# Shaping a minibinder against ribosomal protein bL25

The target is an L25 domain-containing protein from Actinomycetes, of the large ribosomal subunit's bL25 family; the sequence may represent a single domain.

Target sequence: MATHKLEAAARTGFGKGAARKLRRAERVPAVIYGPGIEPVHISLPGQETFLLLREPGVTFEISIDGADAVVVAPKQVQRDPITGFLEHVDLMPVKGE

Starting minibinder, 92 residues: SNISPKDRAELLRLADELAEVAKTPTPANSKRLVELLQQAKDVVKAAGLDPRLANNIEEVRDAVEAKRKAGEPPSLRSQRRIRTLIGVLRRQ

The two are predicted to dock like this:
Amino acid sequence: MATHKLEAAARTGFGKGAARKLRRAERVPAVIYGPGIEPVHISLPGQETFLLLREPGVTFEISIDGADAVVVAPKQVQRDPITGFLEHVDLMPVKGE
Amino acid sequence: SNISPKDRAELLRLADELAEVAKTPTPANSKRLVELLQQAKDVVKAAGLDPRLANNIEEVRDAVEAKRKAGEPPSLRSQRRIRTLIGVLRRQ
């Protein structure tokens, strides 16, 4: 099991224009959520995230806008059913053991 | 897929041209990539294929065009996505 660092950006917009801006910036929308926590909406670098998600059991050490990192695991990955293009990623914090 | 033989032949032609131009991902070649991606989107729509495929082609076209306008070659992400699209077009 390998943990990889990813630089995330907090999302500040969610309408039609926000989705277009993410596509132009080649980023993938993601959300960090779990029991008892508020969802955190972020974007991830699209190419790096795509490649890393190929590793079974991968975890991410995510820094949001340069803040302290949180370790998360992929919970759900949504891909276009025709092309396989990564559409968004659901992430869940993992316990420190 | 149940697309017409004419539409299938056109998609195969476009996939072959995309593959050839994509071998040399330069800003100069990006104008041609954008043109071919636009043509592929139009054929996909006219053939009645899933609109998600047309949307995927448009996204890649737009990303390549943005880099071209900046005087840059297509991103590594766009280069990979073009190769994926070529395969999808060939299998229709």

The site combines target loop residues E26, D80, P81, I82, T83 and F85 with helical residues R23, R24, G46, Q47 and F50. The binder meets this mix of charged and hydrophobic surface mainly through helices 3 and 4.

All structures and binding outcomes here are computational estimates, and none has been measured. Each mutant is built on and compared with the best design so far, called the template.

## 1. R80N

Problem: What does R80N do in binder helix 4?

Solution: The mutant ranks lower. Arginine hydrogen-bonds to target Q47 and rests against F50. Asparagine may be too short to reach them, but the mutant cannot be placed reliably enough to tell.

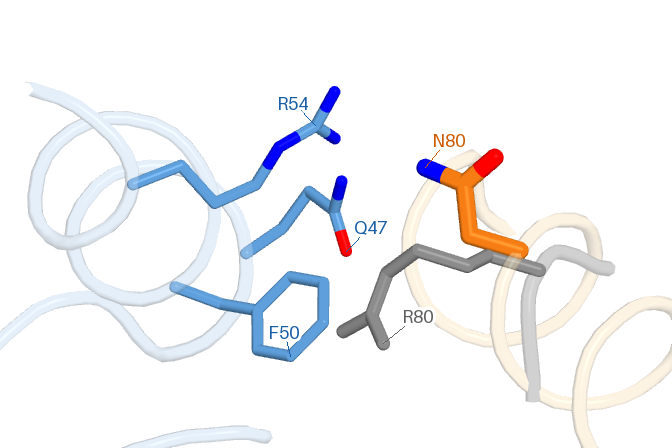
R80N is shown with the old side chain gray, the new one orange, and target Q47, F50 and R54 blue. Each close-up shows one of several predicted models, with close polar atoms joined by dashes; the text follows the consensus of the predictions, so the two can differ.

## 2. L76E

Problem: How does L76E, an added negative charge in helix 4, fare?

Solution: It comes out ahead in the prediction and becomes the template. Both side chains only graze target Q47. Elsewhere, binder R52 gains salt bridges to target D80 and E87, so the benefit may be indirect.

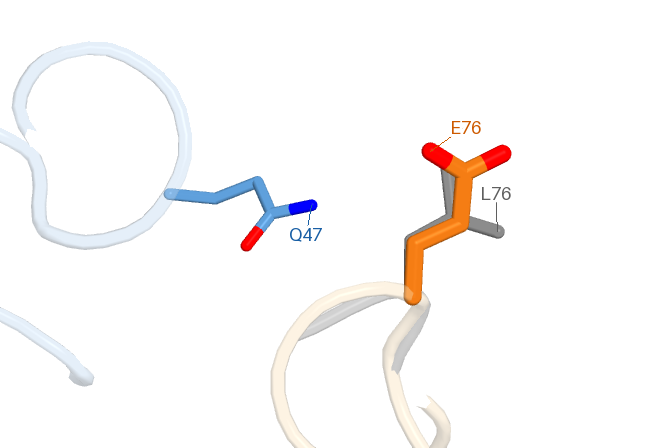
L76E is shown beside target Q47.

## 3. R80Y+R81K

Problem: What follows when R80Y+R81K replaces neighboring arginines in helix 4?

Solution: Predicted affinity is lower. Tyrosine still meets target F50 but gives up the hydrogen bond to Q47. Lysine stays against target F85, while binder V60 loses that contact. Either mutation could be responsible.

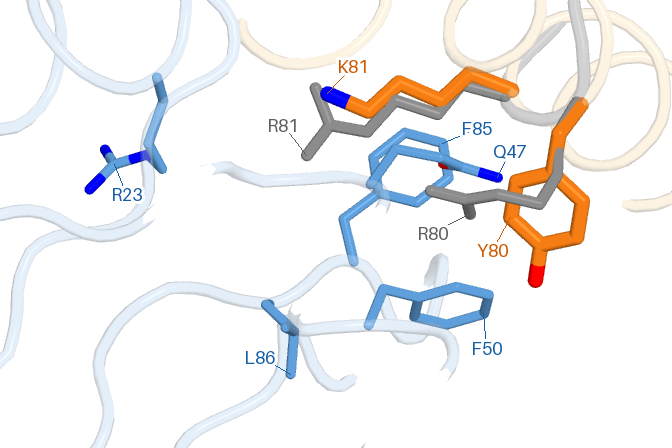
R80Y+R81K is shown with target R23, Q47, F50, F85 and L86.

## 4. R83K

Problem: Does R83K, which preserves charge in helix 4, make a difference?

Solution: It scores below the template. Neither side chain contacts the target consistently, so local contacts offer no explanation, although binder R80 loses its hydrogen bond to target Q47.

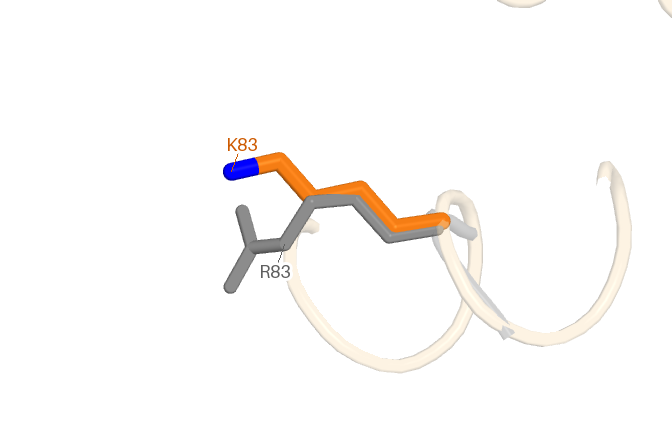
R83K is shown with no target residue near enough to draw.

## 5. R77Q+R80M

Problem: What happens when R77Q+R80M removes positive charge from helix 4?

Solution: The pair ranks higher, and both mutations are carried forward. Glutamine keeps arginine's contacts with target E26, G46 and Q47 and adds a hydrogen bond to the Q47 backbone. Methionine gives up a hydrogen bond to Q47 but stays against target F50, a plausible partner for its flexible, nonpolar chain. Binder V88 also shifts from target T83 to I82. Neither mutation can be credited alone.

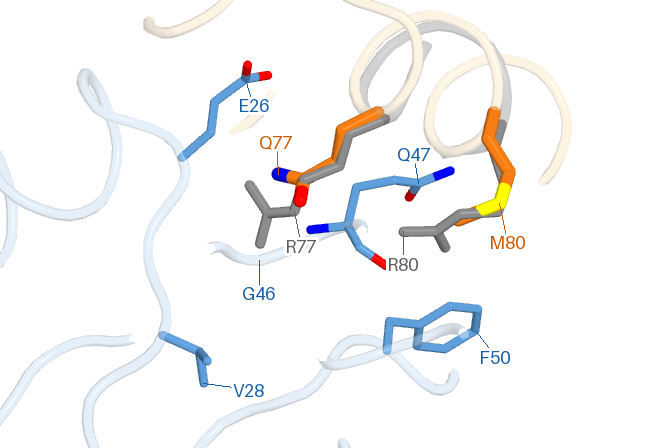
R77Q+R80M is shown with target E26, V28, G46, Q47 and F50.

## 6. R81Y

Problem: How does R81Y, an aromatic ring on helix 4 beside target F85, compare?

Solution: It falls behind in the prediction. Tyrosine touches F85 as arginine does, but binder V60 parts from F85, and binder A63 and S78 lose, respectively, packing and a hydrogen bond with target E26. The rigid ring may disturb the surrounding fit.

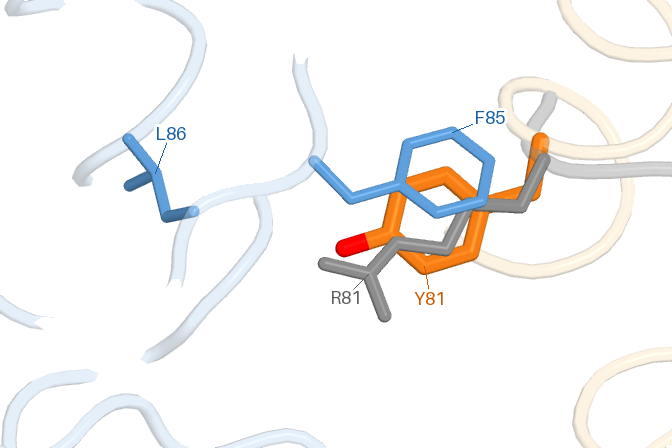
R81Y is shown with target F85 and L86.

## 7. E76I+L85Y

Problem: What is the effect of E76I+L85Y in helix 4?

Solution: Predicted affinity is far lower. In the template, E76 brushes target Q47 and L85 sits against target F85. The mutant has no dependable modelled placement, so crowding by tyrosine is only a guess, and losing glutamate may also matter.

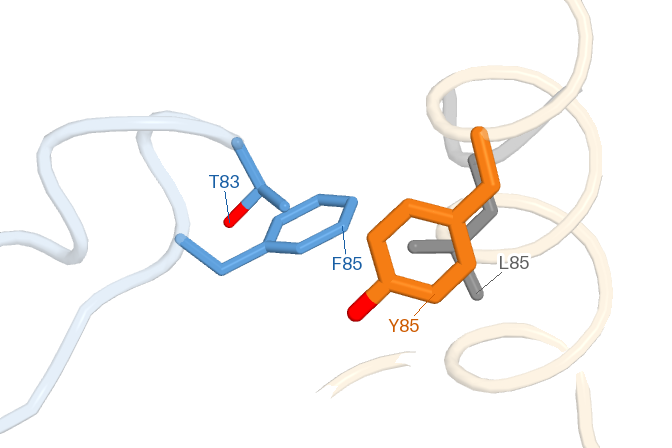
L85Y is shown with target T83 and F85.

## 8. Q77Y

Problem: Where does Q77Y, exchanging an amide for a ring in helix 4, rank?

Solution: It ranks higher and becomes the template. Tyrosine retains contact with target E26, G46 and Q47 and also reaches F50. Glutamine's hydrogen bond to the Q47 backbone gives way to one between the binder's backbone and Q47, and binder R81 gains a salt bridge with target E26. The broad ring probably covers this patch more fully.

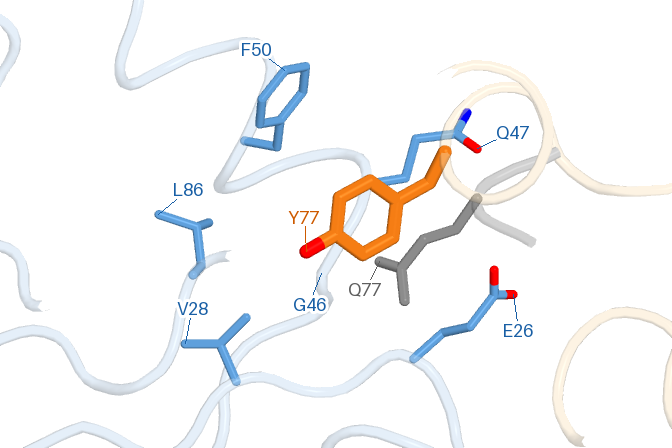
Q77Y is shown with target E26, V28, G46, Q47, F50 and L86.

## 9. T84N+L85F

Problem: What does T84N+L85F do where helix 4 meets the target loop?

Solution: The mutant scores far below the template. Asparagine keeps threonine's contacts with target T83 and F85 and adds a hydrogen bond to the T83 backbone. However, the new phenylalanine lies against T83, whereas leucine meets F85. Target F85 trades binder N56 and V60 for Y77 and M80, and Y77 leaves target F50. This rearrangement seems to outweigh the added bond.

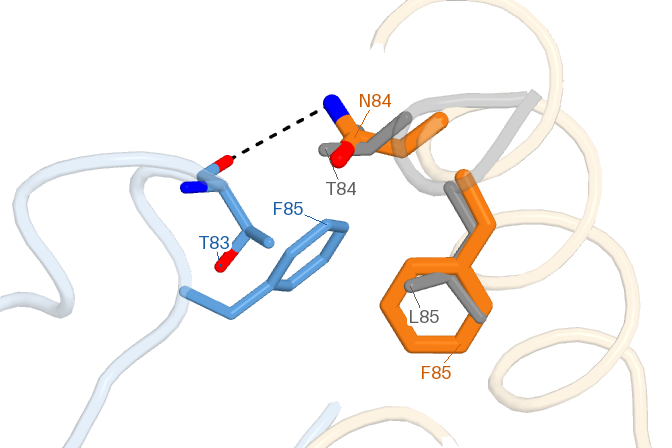
T84N+L85F is shown with target T83 and F85.

## 10. T84H

Problem: How does T84H fare on its own in helix 4?

Solution: It ranks lower. Threonine touches target T83 and F85, while histidine keeps only F85. A compact side chain appears to fit this loop better.

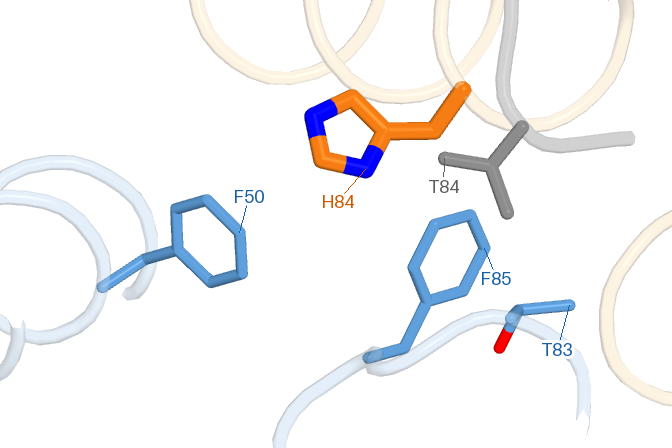
T84H is shown with target F50, T83 and F85.

## 11. N55E+Y77D

Problem: What comes of N55E+Y77D, which adds acids to helices 3 and 4?

Solution: The pair finishes far behind in the prediction. Glutamate turns a glancing contact with target R20 into a salt bridge. Aspartate hydrogen-bonds to target Q47, but loses tyrosine's contacts with G46 and F50 and puts negative charge near E26. Binder R81 loses its bridge to E26, and V60 leaves target F85. Repulsion and lost packing are likely contributors.

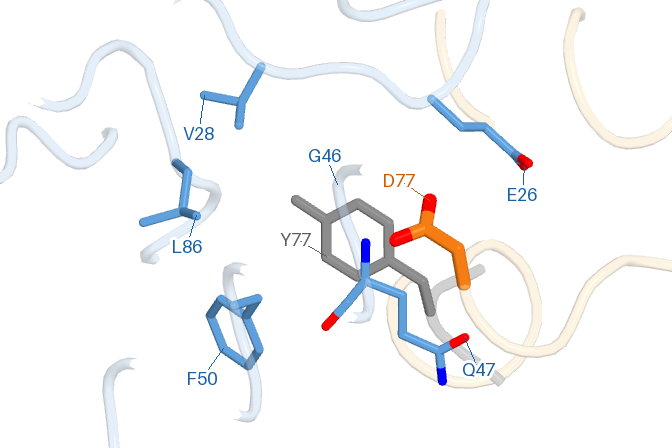
Y77D is shown with target E26, V28, G46, Q47, F50 and L86.

## 12. N56A+D62Y

Problem: What does N56A+D62Y do in helix 3?

Solution: Predicted affinity is higher, and both mutations join the template. Alanine stays against target F85 but drops asparagine's contact with T83 and hydrogen bond to D80. Tyrosine lies against target R24 without aspartate's salt bridge. The contacts do not explain the gain, though aromatic rings can pair favorably with arginine, and alanine favors helices.

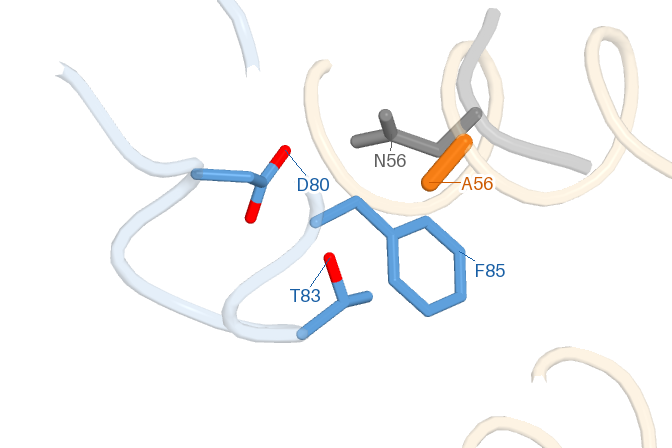
N56A is shown with target D80, T83 and F85.

## 13. E59K+E76L

Problem: How does E59K+E76L, replacing acids in helices 3 and 4, compare?

Solution: It ranks far lower. Lysine still touches target R23 but exchanges glutamate's salt bridge with it for one with target E87. Position 76 continues to skim target Q47. Positive charge beside R23 may be costly, but the mutant also reverses the favorable L76E.

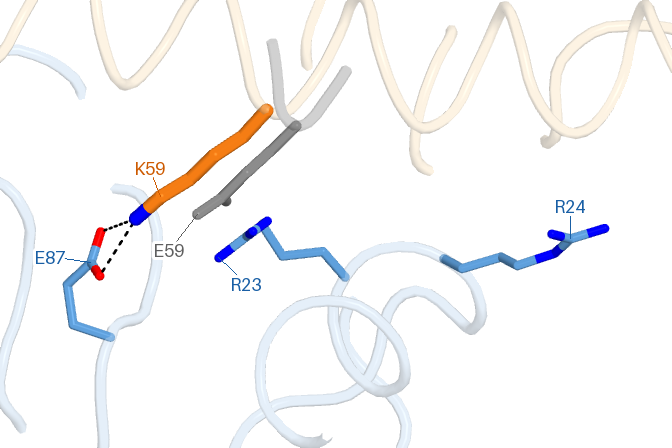
E59K is shown with target R23, R24 and E87.

## 14. Y62E+E76K

Problem: What happens with Y62E+E76K, in helices 3 and 4?

Solution: Predicted affinity is about unchanged, so the template stays. Where tyrosine rests on target R24, glutamate contacts and forms salt bridges with both R20 and R24. Binder R52 gains a bridge to target E87, and position 76 remains marginal to target Q47. The extra bridges may add little, or the mutations may offset each other.

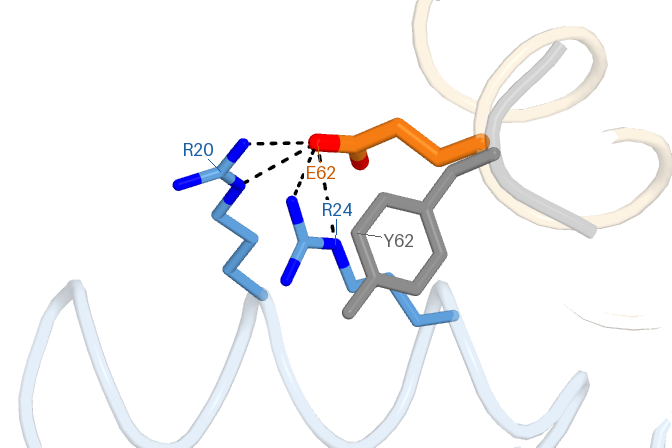
Y62E is shown with target R20 and R24.

## 15. Y77S

Problem: What is the effect of Y77S, a small, neutral replacement in helix 4?

Solution: It scores far below the template. Serine keeps the packing and backbone hydrogen bond with target Q47 but loses E26 and G46. Binder M80 gains contact with Q47, while E59 stops packing against target R23 and V60 against target F85. Since no charge is added, the ring's bulk appears important.

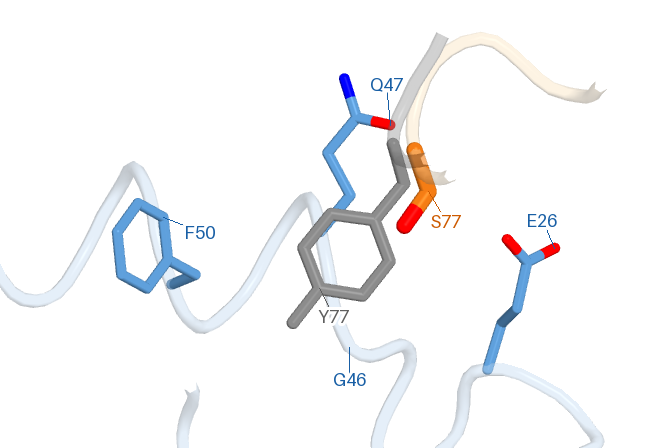
Y77S is shown with target E26, G46, Q47 and F50.

## 16. Y77E+R91K

Problem: Where does Y77E+R91K, both in helix 4, rank?

Solution: It ranks far lower. Glutamate preserves tyrosine's contacts and adds a hydrogen bond to the target Q47 backbone, but brings like charge close to E26. Lysine loses arginine's faint contact with target I82. Binder E59 switches its salt bridge from target R23 to R24, and V60 leaves target F85. Repulsion is a plausible cause, though the mutations are not tested separately.

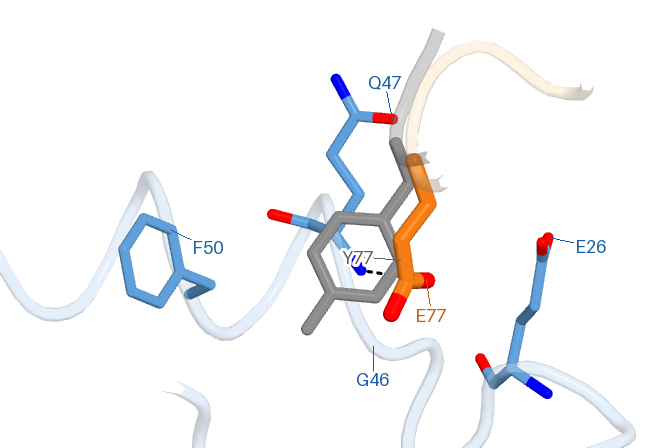
Y77E is shown with target E26, G46, Q47 and F50.

## What this target wants

The best design is mutant 12, which carries N56A+D62Y+L76E+R77Y+R80M. It ranks far above the start, and its interface is predicted with confidence.

Final sequence: SNISPKDRAELLRLADELAEVAKTPTPANSKRLVELLQQAKDVVKAAGLDPRLANAIEEVRYAVEAKRKAGEPPSEYSQMRIRTLIGVLRRQ

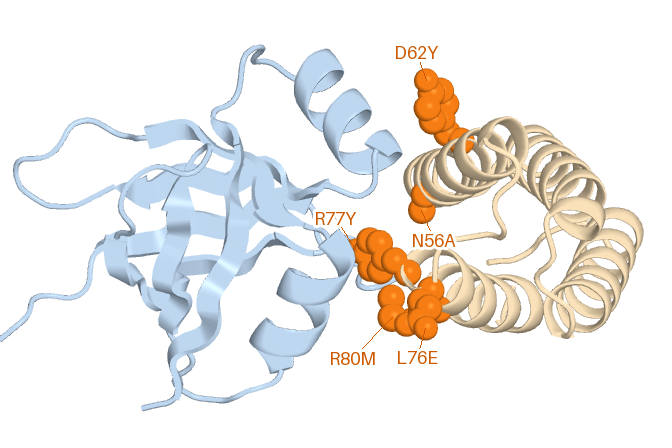
The final complex shows the target in pale blue and the binder in pale orange, with side chains changed from the start as orange spheres.

The predictions favor a close fit around target F85, supplied by binder A56, V60, R81, T84 and L85. Binder D50, R52, L53 and V88 cover the adjoining target stretch from P81 to T83. At binder position 77, tyrosine is the preferred residue among those tried, spanning target E26, G46 and Q47, with nonpolar M80 nearby against target F50.

The favored polar arrangement pairs acidic binder E59 with target R23, and binder S75, S78 and R81 with target E26. Glutamate is preferred to leucine at binder position 76 despite scant contact, and arginine to lysine at 83. Position 62 appears to accommodate either a ring or an acid beside target R24.

The predictions disfavor small or acidic residues at binder position 77, asparagine at 80, and mutants carrying lysine at 59 or rings at 80, 81, 84 or 85, although several of these appear only in pairs. Overall, they favor preserving the packing around target F85 over adding hydrogen bonds or salt bridges at its expense.